# Mutating a minibinder against a cupin domain

The starting design is a 68-residue minibinder with four strands and a helix, modelled against a quercetin 2,3-dioxygenase C-terminal cupin domain-containing protein from Pseudonocardiaceae.

Target sequence: MSAGVFHLGEPGEIDPRAVLTGPLSAIRRVRLGAGESVELRAEGVEFSFFVLAGGGTAVTSATEVGLHEGVSVTAPLGTVLTVAAGADGLEYFLVQLDVPDRGGS

Starting design: SPRRRRIVLRKRVTVDGREQEIIILAADDDSDEVIERLIRYAAALVLKEGPQRIIYDPESGNVIVIEL

Predicted structure:
Amino acid sequence: MSAGVFHLGEPGEIDPRAVLTGPLSAIRRVRLGAGESVELRAEGVEFSFFVLAGGGTAVTSATEVGLHEGVSVTAPLGTVLTVAAGADGLEYFLVQLDVPDRGGS
Amino acid sequence: SPRRRRIVLRKRVTVDGREQEIIILAADDDSDEVIERLIRYAAALVLKEGPQRIIYDPESGNVIVIEL
Repeated sequence: MSAGVFHLGEPGEIDPRAVLTGPLSAIRRVRLGAGESVELRAEGVEFSFFVLAGGGTAVTSATEVGLHEGVSVTAPLGTVLTVAAGADGLEYFLVQLDVPDRGGS
Repeated sequence: SPRRRRIVLRKRVTVDGREQEIIILAADDDSDEVIERLIRYAAALVLKEGPQRIIYDPESGNVIVIEL
């Protein structure tokens, strides 16, 4: 058994594959300024994020989720989610997990 | 054709006096196995104490600690 300690006190990214063999492929801390948005695409992956500060919305074609500190959103393979910061900005912690894509033809 | 993702679980929990809200998205045709996996991911993100996350990989026996 081995261990690593990583610091994400500021926005950034850690590559967990350096120390883990499971499906975890990315760990990110992201800060969006007021009115900024990003599109999260679960291509070959699933993801989960937790709101650390601020607020905003997470939107798919079918639904809208309000974001504030303490909200987490978990999304399966193939999800496209637009995350938009509100007036106070938005900061979140995200993990990304690989899913073997055996999608049909 | 694009699959629509909808909220399949919305749950509020209180951890150490802090309210947290868990939201899980899925498509209508996602299996129970997929939904159960997503629930496990969400449960791992529930803040318990302080700004640390401990990620344990039982297959390798490796551990990482993320200080936020």

Residues belong to the binder unless labelled as the target's. Strand 2 pairs backbone to backbone with target G70, S72 and T74, while strand 4 pairs with the target's N-terminal stretch. The helix rests L38, Y41 and L45 on the target's sheet, and R37 forms a salt bridge with target E46.

All structures here are models, and every binding effect is predicted from them rather than measured.

## Round 1: L25→E + V65→Q

L25 lies against target V73 and A75 in strand 2, and V65 against target V5 in strand 4. The double mutant ranks far lower than the start, with no reliable pose. Both pairing strands trade a hydrophobic side chain for a polar one, which probably makes them costlier to bury.

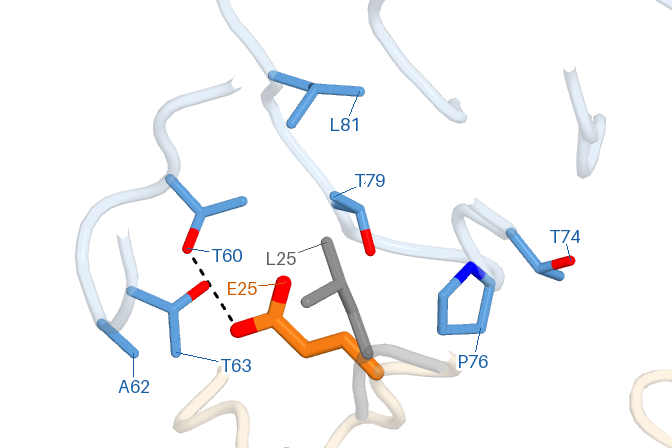
L25→E near target T74, P76 and L81, with the old side chain gray, the new one orange and target residues blue. Here and below, any dashes link polar atoms that lie close in one sampled model; only those that persist from model to model count as bonds in the text.

## Round 2: A26→R + E67→S

A26 grazes target P76, while E67 contacts target V5 and hydrogen-bonds to target H7. The calculation strongly disfavors the pair and cannot place the binder confidently. Serine may be too short to reach the histidine, or arginine too large for position 26.

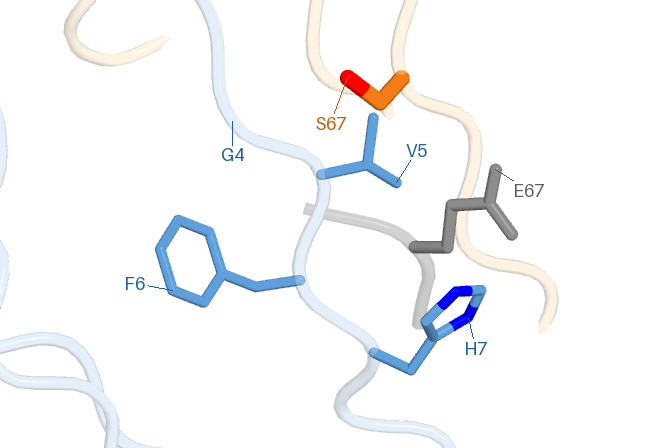
E67→S beside target V5, F6 and H7, overlaid on the earlier pose.

## Round 3: E21→K + I23→A + L25→D + L38→M

In strand 2, E21 touches target V71, I23 target V65, and L25 target V73 and A75. Helix residue L38 covers target E46, T74 and P76. This variant ranks far worse and has no dependable pose. Alanine removes hydrophobic bulk and aspartate suits strands poorly, so strand 2 is a likely casualty.

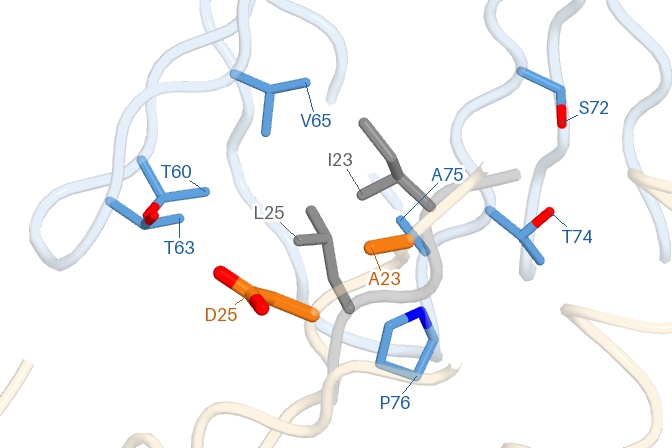
L25→D and I23→A near target V65, T74 and A75, overlaid on the earlier pose.

## Round 4: R5→I + I24→V + Y56→F + N62→Y

R5 in strand 1 hydrogen-bonds to target T60, L77 and T79, and I24 brushes target T74. Y56 in strand 3 has no stable partner, while N62 in strand 4 hydrogen-bonds to target S2 and V19. The combination is far superior by the score, and all of it carries forward as the current lead.

The pose shifts. F56 now nestles against target R29, L52 and F93, Y62 meets target H7, and I5 rests on target T60, while V24 still only brushes target T74. Strand 4 pairs in the opposite direction, putting V63 against target F6 and F93, and V65 against target F6, L20 and L24. Better hydrophobic burial plausibly outweighs the lost hydrogen bonds, though no single mutation can be credited.

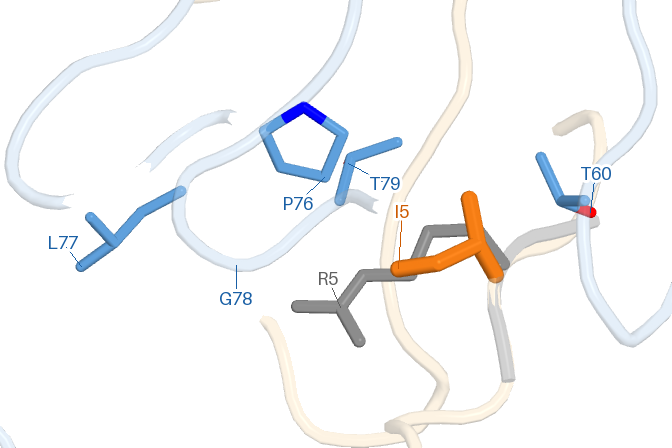
R5→I with target T60, L77 and T79.

## Round 5: I23→V + A27→M

I23 contacts target V65, and A27, further along strand 2, skims target P76. The variant ranks about level with the current lead, which stays. V23 preserves the packing and backbone bonds, as suits another β-branched residue. M27 reaches target P76 and G78, but R3 loses its hydrogen bond to target L77, so small effects may cancel.

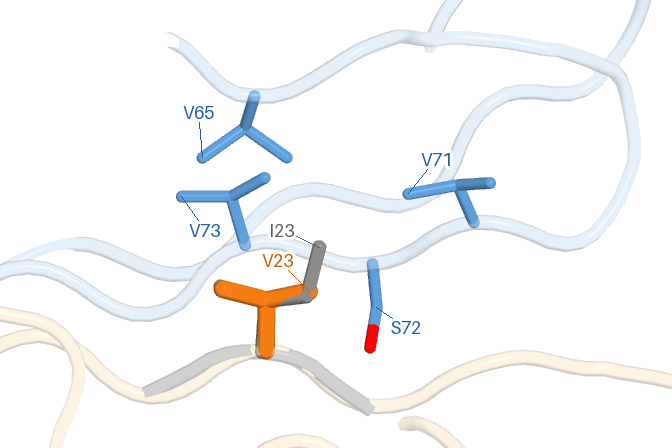
I23→V beside target V65, S72 and V73.

## Round 6: Q20→W + V63→L + I64→M + V65→M

Q20 lies on target F50 and G70. V63 and V65 flank target F6, while I64 hardly reaches target G4. These mutations rank much lower. W20 loses target F50, and strand 4 reverts to its starting pairing, with M64 taking over the contact with target F6. The compact valines may fit the current lead's arrangement better than longer side chains do.

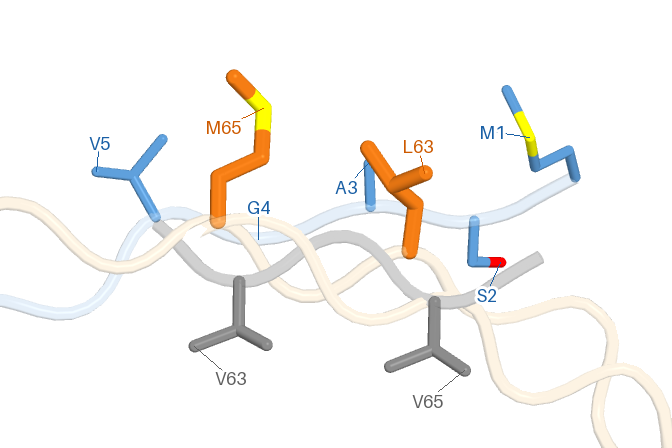
V63→L and V65→M along target M1 to V5, with the old binder overlaid on the new pose.

## Round 7: F56→Y + Y62→D

F56 sits against target R29, L52 and F93, and Y62 against target H7. The pair is disfavored by the calculation. In a shifted pose, Y56 has no lasting contact, while D62 hydrogen-bonds to target S2 and touches target L20. This resembles the start, suggesting that one or both original aromatics support the current lead's arrangement.

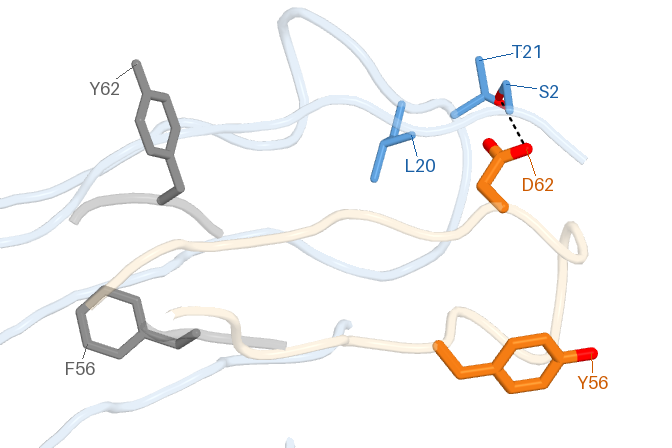
Y62→D and F56→Y with target S2, L20 and T21, the old binder overlaid on the new pose.

## Round 8: R10→V + E33→A + L38→V + P58→E

R10 in strand 1 and E33 in the helix make no regular target contact. L38 covers target E46, T74 and P76, and the backbone of loop residue P58 hydrogen-bonds to target R29. The result is far inferior by the score, without a trustworthy pose. Valine is shorter than leucine and less suited to helices, and losing proline may loosen the loop. Either could contribute.

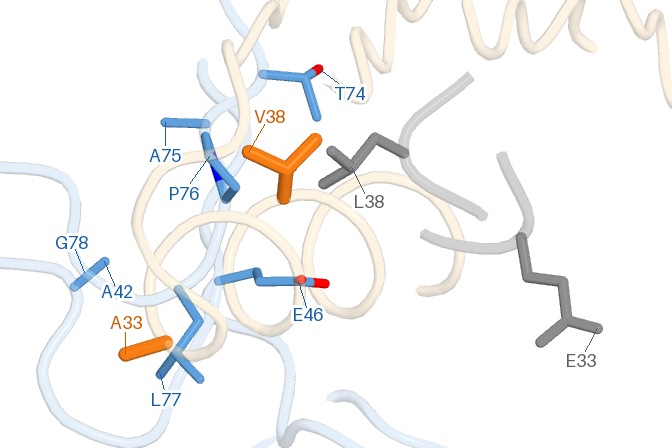
L38→V and E33→A near target E46, T74 and P76, overlaid on the earlier pose.

## Round 9: A26→S + E33→T

A26 only grazes target P76, and E33 has no consistent partner. The variant ranks far worse, and its placement is uncertain. The contacts do not explain this, though an effect on the binder's own fold is possible.

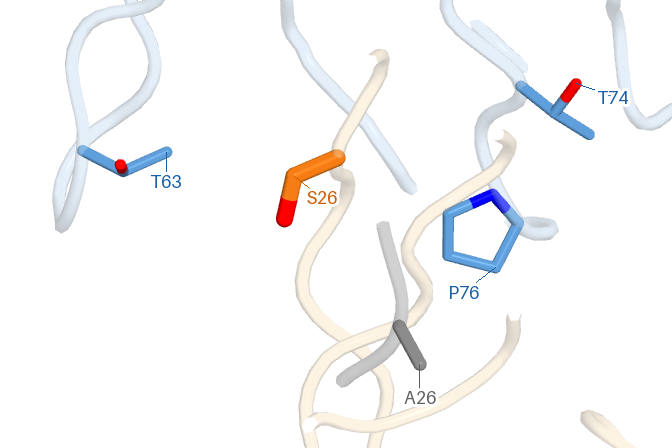
A26→S near target T63, T74 and P76, overlaid on the earlier pose.

## Round 10: L38→Y + F56→Y

L38 spans target E46, T74 and P76, while F56 meets target R29, L52 and F93. The calculation heavily disfavors the two tyrosines. Y56 keeps target L52 and F93 and hydrogen-bonds to target R29, but Y38 loses target T74, and L25 loses target A75. The bulky ring at 38 may disturb strand 2, although a cost from the hydroxyl at 56 cannot be excluded.

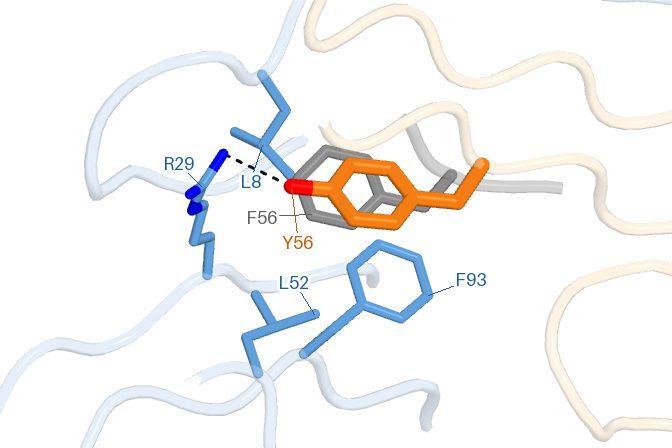
F56→Y among target L8, R29, L52 and F93.

## Round 11: A26→I + V65→T

A26 is just within reach of target P76, and V65 contacts target F6, L20 and L24. This pair ranks lower. I26 adds no real contact, and in a shifted pose T65 makes backbone bonds but loses the hydrophobic packing. Threonine has valine's shape, so its polarity may be the problem.

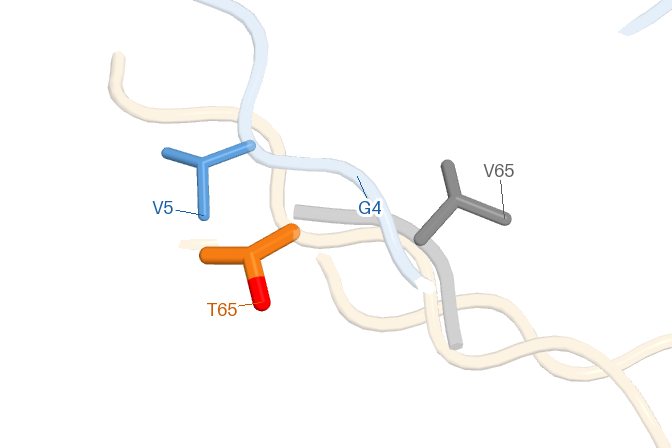
V65→T beside target G4 and V5, with the old binder overlaid on the new pose.

## Round 12: I5→Y + V24→S + I64→R + V65→K

I5 rests on target T60, V24 and I64 lightly touch target T74 and G4 respectively, and V65 sits among target F6, L20 and L24. The set ranks far lower and yields no convincing pose. Lysine in that hydrophobic patch is a likely contributor, and S24 and R64 may also weaken the binder's fold.

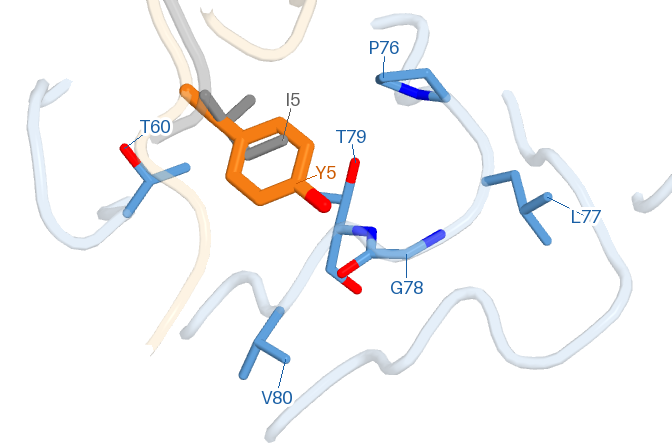
I5→Y near target T60, P76 and T79.

## Round 13: Q52→L + L68→D

Q52 in strand 3 contacts target P23, and the C-terminal L68 contacts target M1. The variant ranks higher, and both mutations join the current lead. L52 makes only glancing contact with target P23, L24 and L97, as does D68 with target M1, so the contacts explain little. Leucine may suit its nonpolar neighbours, and aspartate an exposed chain end.

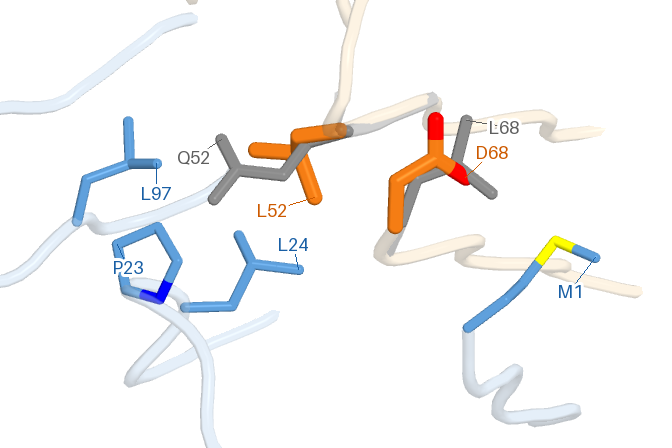
Q52→L and L68→D with target M1, P23, L24 and L97.

## Round 14: I5→T + D30→N + L52→F + R53→S

I5 touches target T60. The others contact the target only lightly: D30 at P76, L52 at P23, L24 and L97, and R53 at M1. By the score, this variant is far inferior. F52 packs more fully, but T5, N30 and S53 have no stable contacts, and E67 loses a hydrogen bond to target S2. The scattered losses seem to outweigh any benefit from the ring.

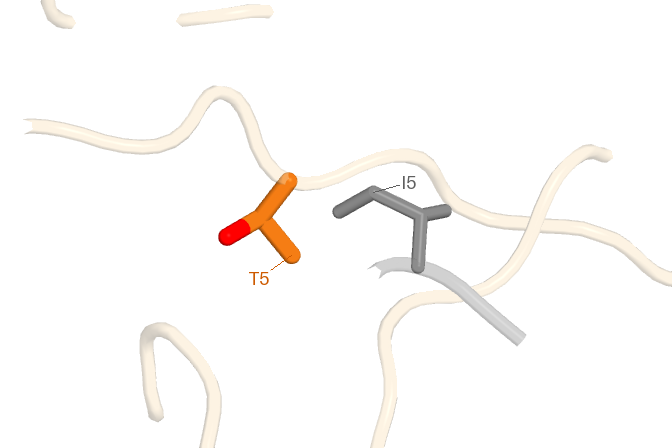
I5→T with the old binder overlaid on the new pose and no target residue close enough to draw.

## Round 15: L45→F + I64→F

Helix residue L45 sits on target S48, F49, F50 and F93, while I64 skims target G4. The phenylalanines rank worse. F45 keeps those partners and adds target V95, and F64 reaches target V5. The added contacts do not account for the drop, although crowding could.

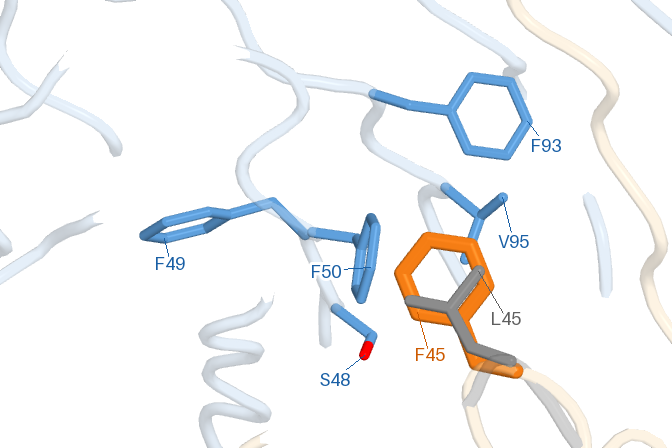
L45→F against target S48, F49, F50, F93 and V95.

## Round 16: A27→K + I64→T

A27 and I64 make marginal contact with target P76 and G4 respectively. The calculation finds little to choose between this variant and the current lead, which stays. K27 gains a hydrogen bond to the backbone of target L77 as R3 loses its own, probably an even trade. T64 remains peripheral.

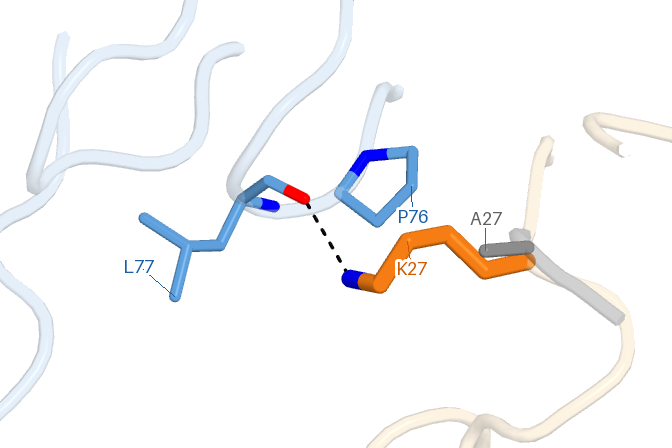
A27→K beside target P76 and L77.

## Round 17: R3→M + R37→K

R3, in the N-terminal loop, hydrogen-bonds to target S61 and L77. R37 bridges to target E46 and lies against target P100. The pair ranks far lower, with no well-defined pose. Methionine cannot donate a side-chain hydrogen bond, and lysine keeps the charge but lacks arginine's reach and geometry, so either anchor may be lost.

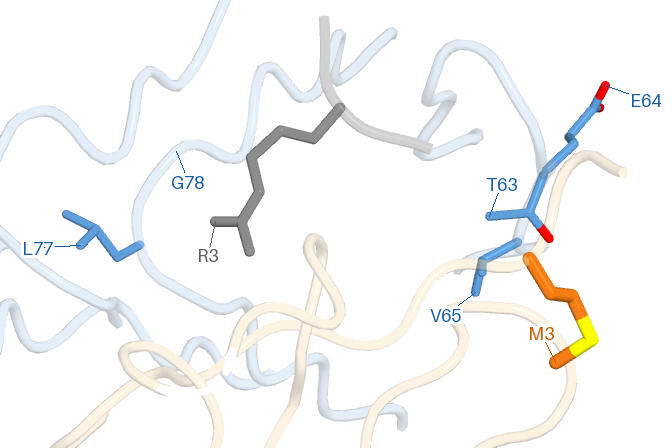
R3→M near target L77 and G78, overlaid on the earlier pose.

## The resulting design

The best design overall comes from round 13 and carries R5→I + I24→V + Q52→L + Y56→F + N62→Y + L68→D. It ranks far higher than the start, with a confidently predicted interface.

Final sequence: SPRRIRIVLRKRVTVDGREQEIIVLAADDDSDEVIERLIRYAAALVLKEGPLRIIFDPESGYVIVIED

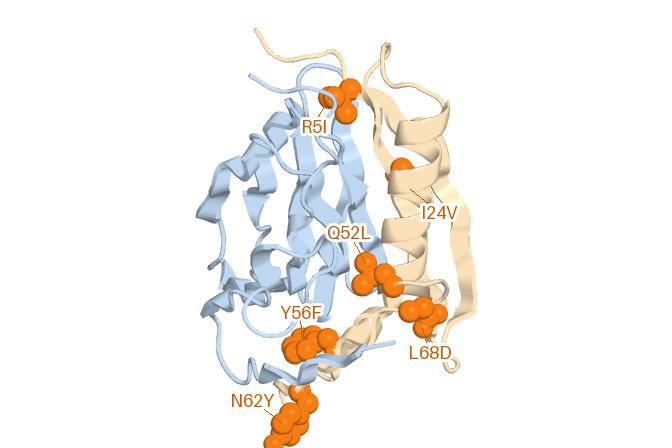
The final complex, with the target pale blue, the binder pale orange and side chains that differ from the start as orange spheres.

## What this target wants

The predictions favor a binder that pairs with two target strands and covers the hydrophobic surface between them. Because mutations always came in groups, preferences at individual positions are inferences.

In strand 2, positions 21, 23 and 25 supply the backbone bonds, with isoleucine or valine suiting 23 and leucine suiting 25. Strand 4 fares best running antiparallel to the target's N-terminal stretch, with compact valines at 63 and 65 around target F6 and tyrosine at 62 against target H7. Phenylalanine at 56 and leucines at 38 and 45 fill out the nonpolar contact, while arginines at 3 and 37 provide polar anchors. Positions 27 and 64 appear more forgiving.

The calculations argue against polar or charged residues at 25 and 65, replacing the helix leucines with aromatics, and giving up both arginine anchors. Weakly contacting positions also deserve care, since every variant that alters A26 or E33 ranks lower.